User: Which surface of the target does this nanobody cover? The target is a PIN domain-containing protein from Thermoprotei.

Target sequence: MRRTSCKVLLDTSTLMLIYDGVDPIELIDDAMEAKCEYLVPEPVIDELIRLSTQGLGFKSKAARLALKYLSGKVSVISLKGKKFKTADDFIKEYVKLNPDVIVATLDEDLKNYLKKLGIRIITWWFSKRKFIEI

Starting nanobody: QVQLVESGGGSVQAGGSLRLSCAASGSTFFIIAMGWYRQAPGKQRELVAAINIFGRTKYADFVKGRFTISRDNAKNTVYLQMNSLKPEDTAVYYCKAQAVDDDDFDAAYDYWGQGTQVTVSS

The two are predicted to dock like this:
């Protein structure tokens, strides 16, 4: 069994790209030129499940597609004994304890926070339809 | 469409144990969560336990650690291990699945089993 040299954390914003036909794992592996291990915060899973049952809007369909996509492909991570209001708060705490993780996100406020901590970030380049490390 | 088949119900003395099973079958479906609800005569159906596709569980307060929900992803089957049963646990237990059509993901649907009777004698 071969282990990858990269661990990538996916947030909700990255996963919503699946609705637009993006395969985030494949395209992040391409950008990293490696087979990475993929992690999803438990609060992101909770949000996707909540969205998936809220009707027929595009966000609900995107959440259902994301749940199917993630099945069998990712590890769901939690922080023992801690509760977080938002996925962003979870991510901010997680990276302090796990500074080698790469965070895939489209959220500008989260990117700015992570840059200050020196955390590696990969994001979506809309016009080129590819992921890029920033 | 999804069909749910419960099994494992029956009669037991107080303090005993039962293990319920619910197998989901059908074509072109993707299950996002499964769970157990119960209904005693004259009462509303209430959540007992639920588990999502990634294994996260939720329990009603009255369970108080006596029941454990688990799933087998390969078999689309959910289990409820019920220990330290009380007469108050007597009810029809229903399996529920939340699922989407694998083809288009336009909506999520709730599916229910027929129910299995659990009777706990004092």
């Amino acid at each position: 069994m071969r282990r990858t040299s990269c661990k990538v954390l996916l947030d909700t914003s990255t996963l919503m790209l699946i609705y637009d036909g993006v395969d985030p794992i494949e395209l992040i592996d391409d950008a990293m030129e490696a087979k990475c291990e993929y992690l999803v915060p438990e609060p992101v899973i909770d949000e996707l499940i909540r969205l998936s049952t809220q009707g027929l809007g595009f966000k609900s369909k995107a959440a259902r597609l994301a749940l199917k996509y993630l099945s069998g492909k990712v590890s769901v991570i939690s922080l023992k004994g801690k509760k977080f209001k938002t996925a962003d708060d979870f991510i901010k705490e997680y990276v302090k304890l796990n500074p080698d993780v790469i965070v895939a996100t489209l959220d500008e406020d989260l990117k700015n926070y992570l840059k200050k901590l020196g955390i590696r970030i990969i994001t979506w380049w809309f016009s080129k339809r590819k992921f890029i490390e920033i | 469409q999804v069909q749910l088949v419960e099994s494992g119900g029956g009669s037991v003395q107080a303090g005993g144990s039962l293990r319920l099973s619910c197998a989901a079958s059908g074509s072109t479906f993707f299950i996002i969560a499964m769970g157990w609800y119960r209904q005693a005569p004259g009462k509303q159906r209430e959540l007992v336990a639920a588990i999502n596709i990634f294994g996260r569980t939720k329990y009603a307060d009255f369970v108080k650690g006596r029941f454990t929900i688990s799933r087998d992803n390969a078999k689309n089957t959910v289990y409820l291990q019920m220990n330290s049963l009380k007469p108050e646990d007597t009810a029809v237990y229903y399996c529920k699945a939340q699922a989407v059509d694998d083809d288009d993901f336009d909506a999520a649907y709730d599916y229910w089993g027929q129910g299995t009777q659990v009777t706990v004698s004092s």

Model: It covers a mostly helical face, with hydrophobic residues such as I45, I49, L67 and L70 between acidic E42 and D46 on one side and basic K61, R64 and K68 on the other. All structures and binding effects here come from computation, and none has been measured. Numbering is sequential along each chain, with no antibody scheme.

User: With the starting nanobody as the working design, what does F54G in CDR2 do?

Model: It is predicted to weaken binding. The binder's F54 rests against target I45, L70 and V76, and the mutant has no reliable pose. Glycine probably leaves that hydrophobic patch uncovered.

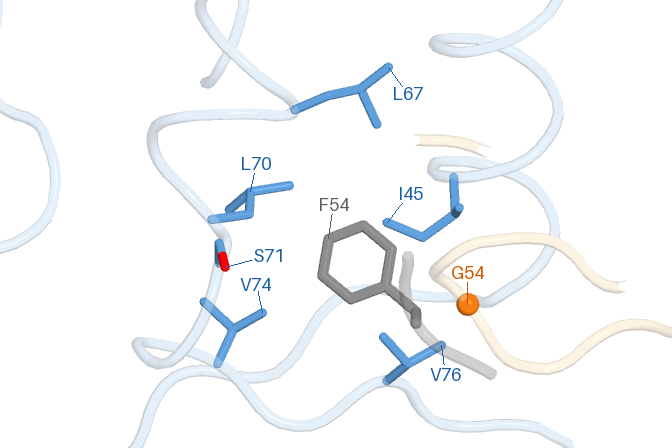
F54G is shown near target I45, L70 and V76, with the old side chain gray, the new one orange and the target's residues blue. The close-ups each come from a single predicted structure, whose polar contacts are dashed; the discussion ignores those that don't recur across predictions.

User: What about V100R in CDR3?

Model: The predicted effect is strongly negative. The binder's V100 lies against target R64, and the model cannot place the mutant with confidence. A long, positive side chain beside another arginine plausibly brings both crowding and repulsion.

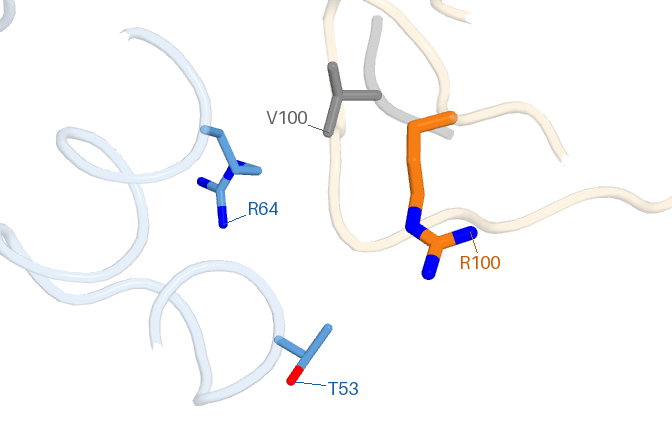
V100R is shown with target T53 and R64.

User: And F105H, further along CDR3?

Model: It underperforms in silico. The binder's F105 sits among target K61, R64, L65 and K68, and its backbone hydrogen-bonds to R64. The mutant's pose is uncertain, but histidine may be too polar for a site lined by leucine and the hydrocarbon stems of basic residues.

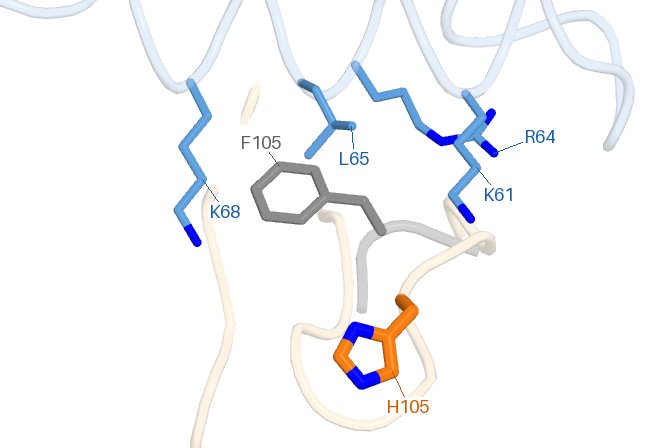
F105H is shown among target K61, R64, L65 and K68.

User: How does F105R fare?

Model: This mutant is less likely to bind, by the model, and lacks a dependable pose. Arginine would replace the ring with a positive charge amid target K61, R64 and K68, which presumably repel it.

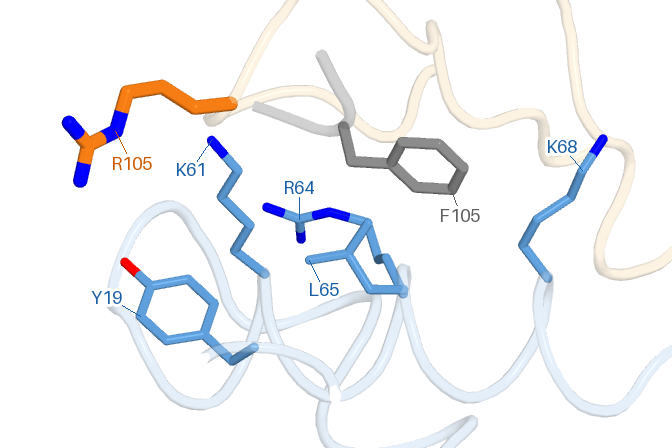
F105R, laid onto the earlier design's pose, is shown with target Y19, K61, R64, L65 and K68.

User: What happens with F54L/F105Y?

Model: The pair is computed to be unfavorable. Leucine offers less surface to target I45, L70 and V76, while tyrosine adds a hydroxyl to the ring near L65. With simultaneous changes and no trustworthy pose, this mutant alone cannot show which matters.

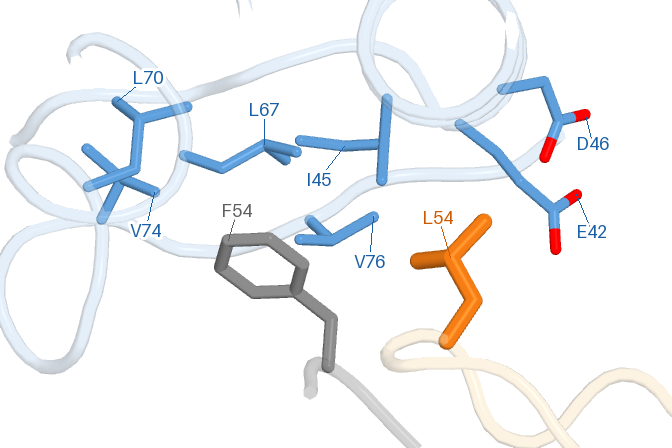
F54L is shown near target I45, L70 and V76.

User: And A108N in CDR3?

Model: A108N is predicted to weaken binding. The binder's alanine only grazes target S52 and R64, and the mutant's placement is unresolved. Such light contacts explain little, though there may be no room for a larger polar group.

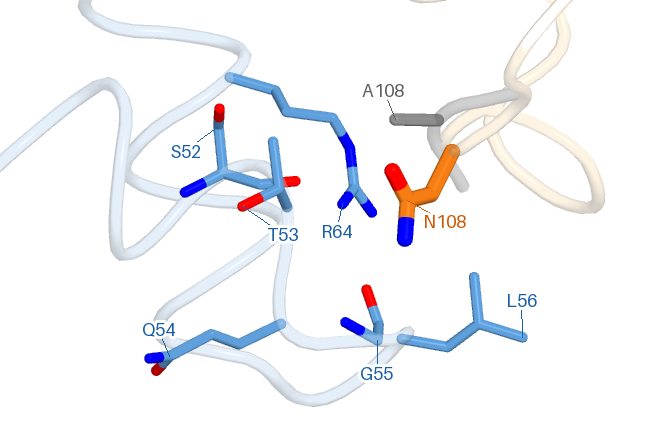
A108N is shown with target S52, L56 and R64.

User: What does F54I/A107R do?

Model: It underperforms in silico, with no convincing pose. Isoleucine replaces the ring against target I45, L70 and V76, and arginine replaces an alanine that brushes target L56 and R64. Poorer packing or charge repulsion could be responsible, and the two cannot be separated.

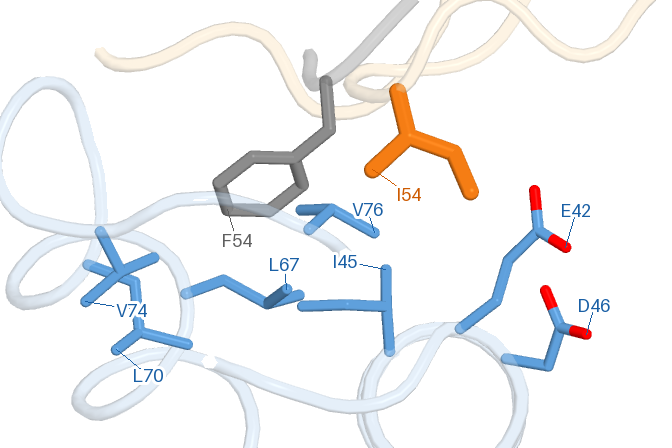
F54I is shown with target I45, L67, L70 and V76.

User: How about D102Y in CDR3?

Model: The predicted effect is negative. The binder's D102 forms a salt bridge with target K68, which neutral tyrosine cannot do. That loss is the likely cause, although the model settles on no pose for the mutant.

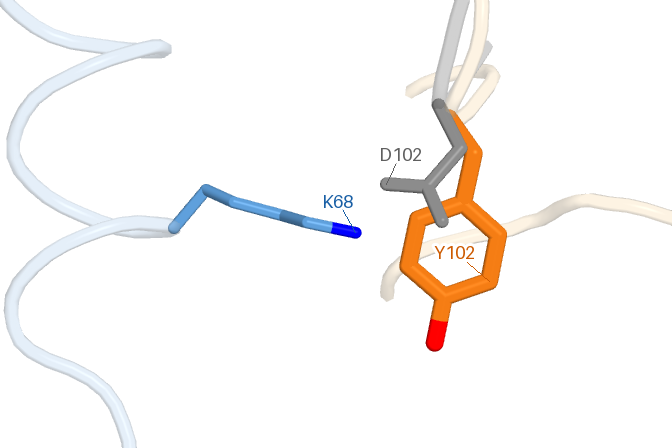
D102Y is shown beside target K68.

User: And F54Y?

Model: It is computed to be unfavorable, and its pose is in doubt. The ring remains, but burying a hydroxyl against target I45, L70 and V76 could be costly. So far, no substitution has improved on the start.

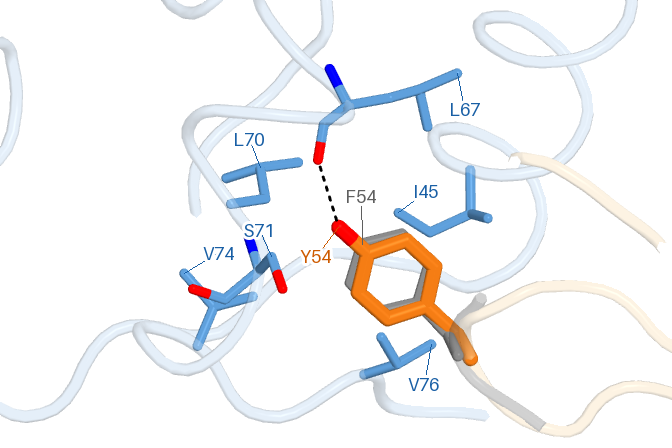
F54Y is shown near target I45, L70, S71 and V76.

User: What does Q98F in CDR3 do?

Model: It is predicted to strengthen binding greatly, and the mutant becomes the working design. Glutamine hardly reaches target T53, whereas phenylalanine lies against both S52 and T53, probably covering underused surface.

Other contacts shift too. The binder's F54 gains target S71 and its A108 settles against R64, while its F30 loses L67 and S71 and its D106 loses a backbone hydrogen bond to R64.

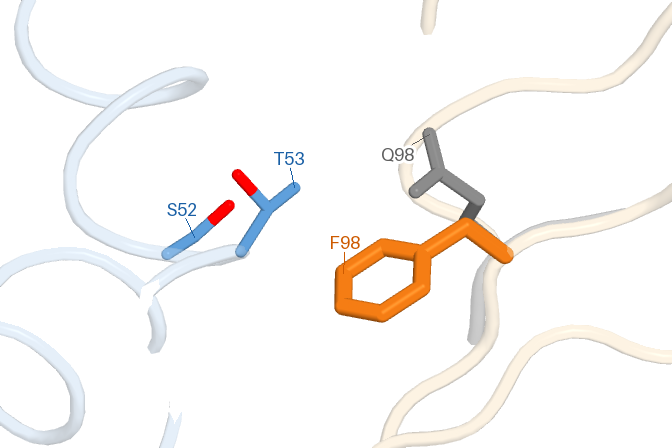
Q98F is shown with target S52 and T53.

User: And R56K in CDR2?

Model: R56K outperforms in silico and joins Q98F in the working design. The binder's R56 pairs with target E42 and D46 in the starting design, but only with E42 once Q98F is present. Lysine keeps the packing against E42 and forms salt bridges with both, suggesting that its compact charged tip fits this arrangement better.

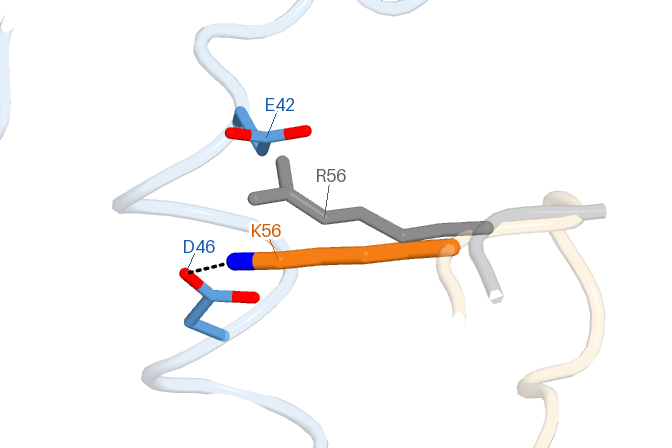
R56K is shown with target E42 and D46.

User: What about F105Y on this background?

Model: The predicted effect is neutral, so the working design keeps F105. Tyrosine has the same contacts with target K61, R64, L65 and K68, including the backbone hydrogen bond to R64. This points toward F54L as the liability in the earlier pair, though the backgrounds differ.

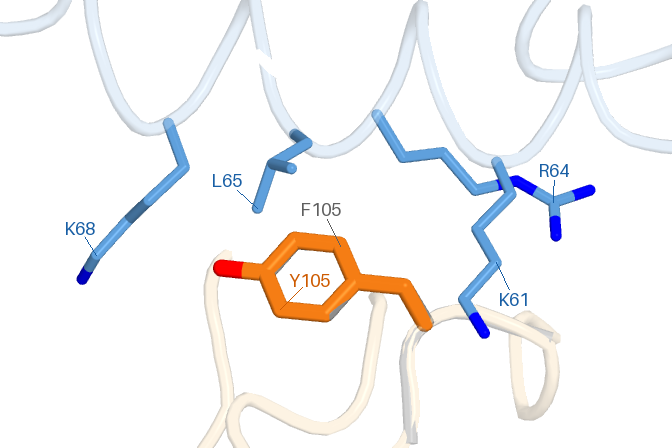
F105Y is shown among target K61, R64, L65 and K68.

User: How does D106F in CDR3 fare?

Model: The mutant is much less likely to bind, by the model. In the working design, D106 only skims target L56, K61 and R64. Phenylalanine packs against target Y19 and K61 and makes a backbone hydrogen bond to R64, but the binder's F105 loses its own bond to R64. The added packing apparently cannot offset disturbing the loop or removing a negative charge from this basic area.

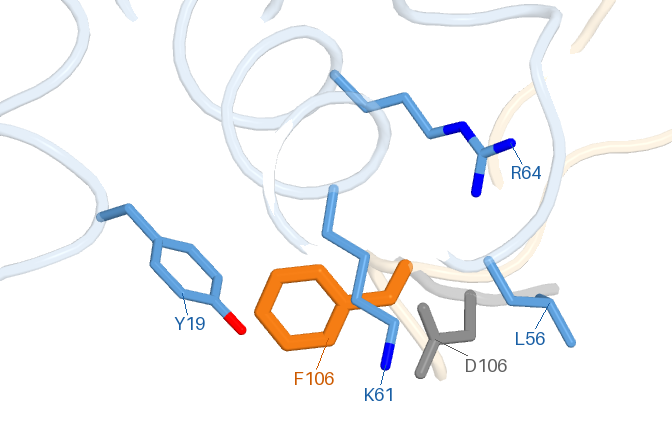
D106F is shown with target Y19, L56, K61 and R64.

User: And I53V/F105L?

Model: The pair is computed to be favorable, and both substitutions enter the working design. At binder position 53 in CDR2, valine just brushes target S71, as isoleucine does. L105 retains target K61, L65 and the backbone bond to R64, and trades packing on R64 and K68 for Y19.

The binder's F30 also regains target S71, and its D106 now rests on L56. Leucine may let the loop seat better, but neither substitution is tested alone, so the credit belongs to the pair.

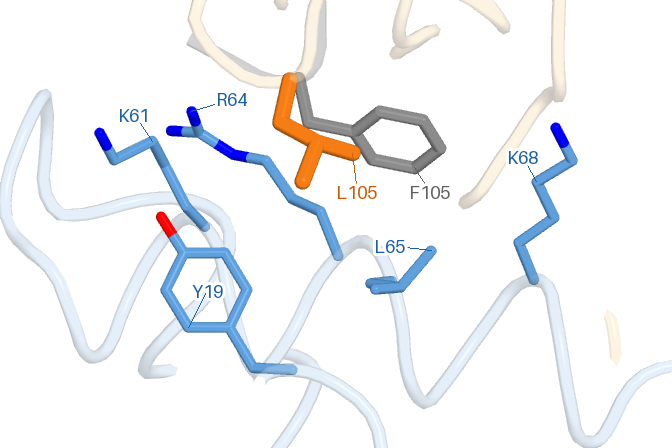
F105L is shown with target Y19, K61, R64, L65 and K68.

User: What happens with F30G/F98Q?

Model: The predicted effect is strongly negative, and the working design stands. Glycine removes the CDR1 ring lying on target L67, K68 and S71, while glutamine removes the ring on S52 and T53. The mutant has no credible pose. The earlier gain from Q98F suggests that reversing it contributes, but the share of F30G is unknown.

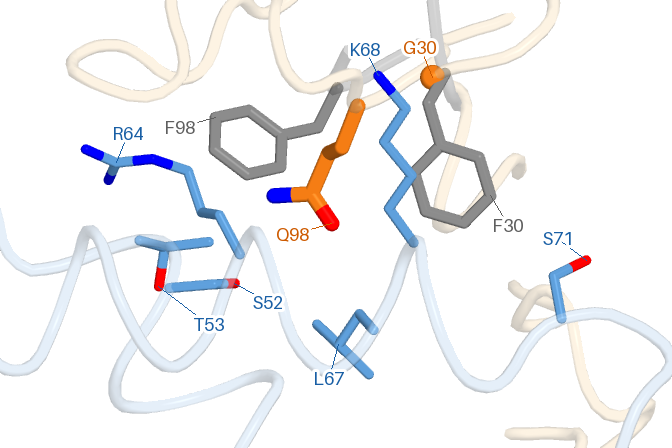
F30G/F98Q is shown with target S52, T53, L67, K68 and S71.

User: Which design is best overall, and what does this target want?

Model: The best carries I53V/R56K/Q98F/F105L. It far outperforms the start in silico, and its interface is modelled with confidence.

Final nanobody: QVQLVESGGGSVQAGGSLRLSCAASGSTFFIIAMGWYRQAPGKQRELVAAINVFGKTKYADFVKGRFTISRDNAKNTVYLQMNSLKPEDTAVYYCKAFAVDDDDLDAAYDYWGQGTQVTVSS

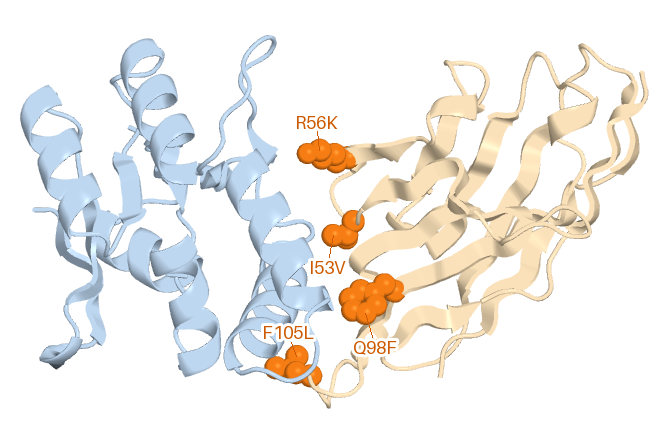
The whole final complex is shown with the target pale blue, the binder pale orange and the side chains that differ from the start as orange spheres.

The predictions favor phenylalanine at binder position 54, against target I45, L70 and V76, and at 98, over S52 and T53. The binder's F30, I32 and N52 extend the packing across target I49 and L67, though none is tested alone. Position 105 suits a largely nonpolar side chain near target L65 with a backbone bond to R64, and leucine there, alongside V53, fares best.

They also favor complementary charges, with binder K56 facing target E42 and D46, D102 facing K68, and D106 facing K61. They disfavor arginine at binder positions 100 and 105, histidine at 105, asparagine at 108, aromatic rings in place of D102 or D106, and glycine or tyrosine in place of F54.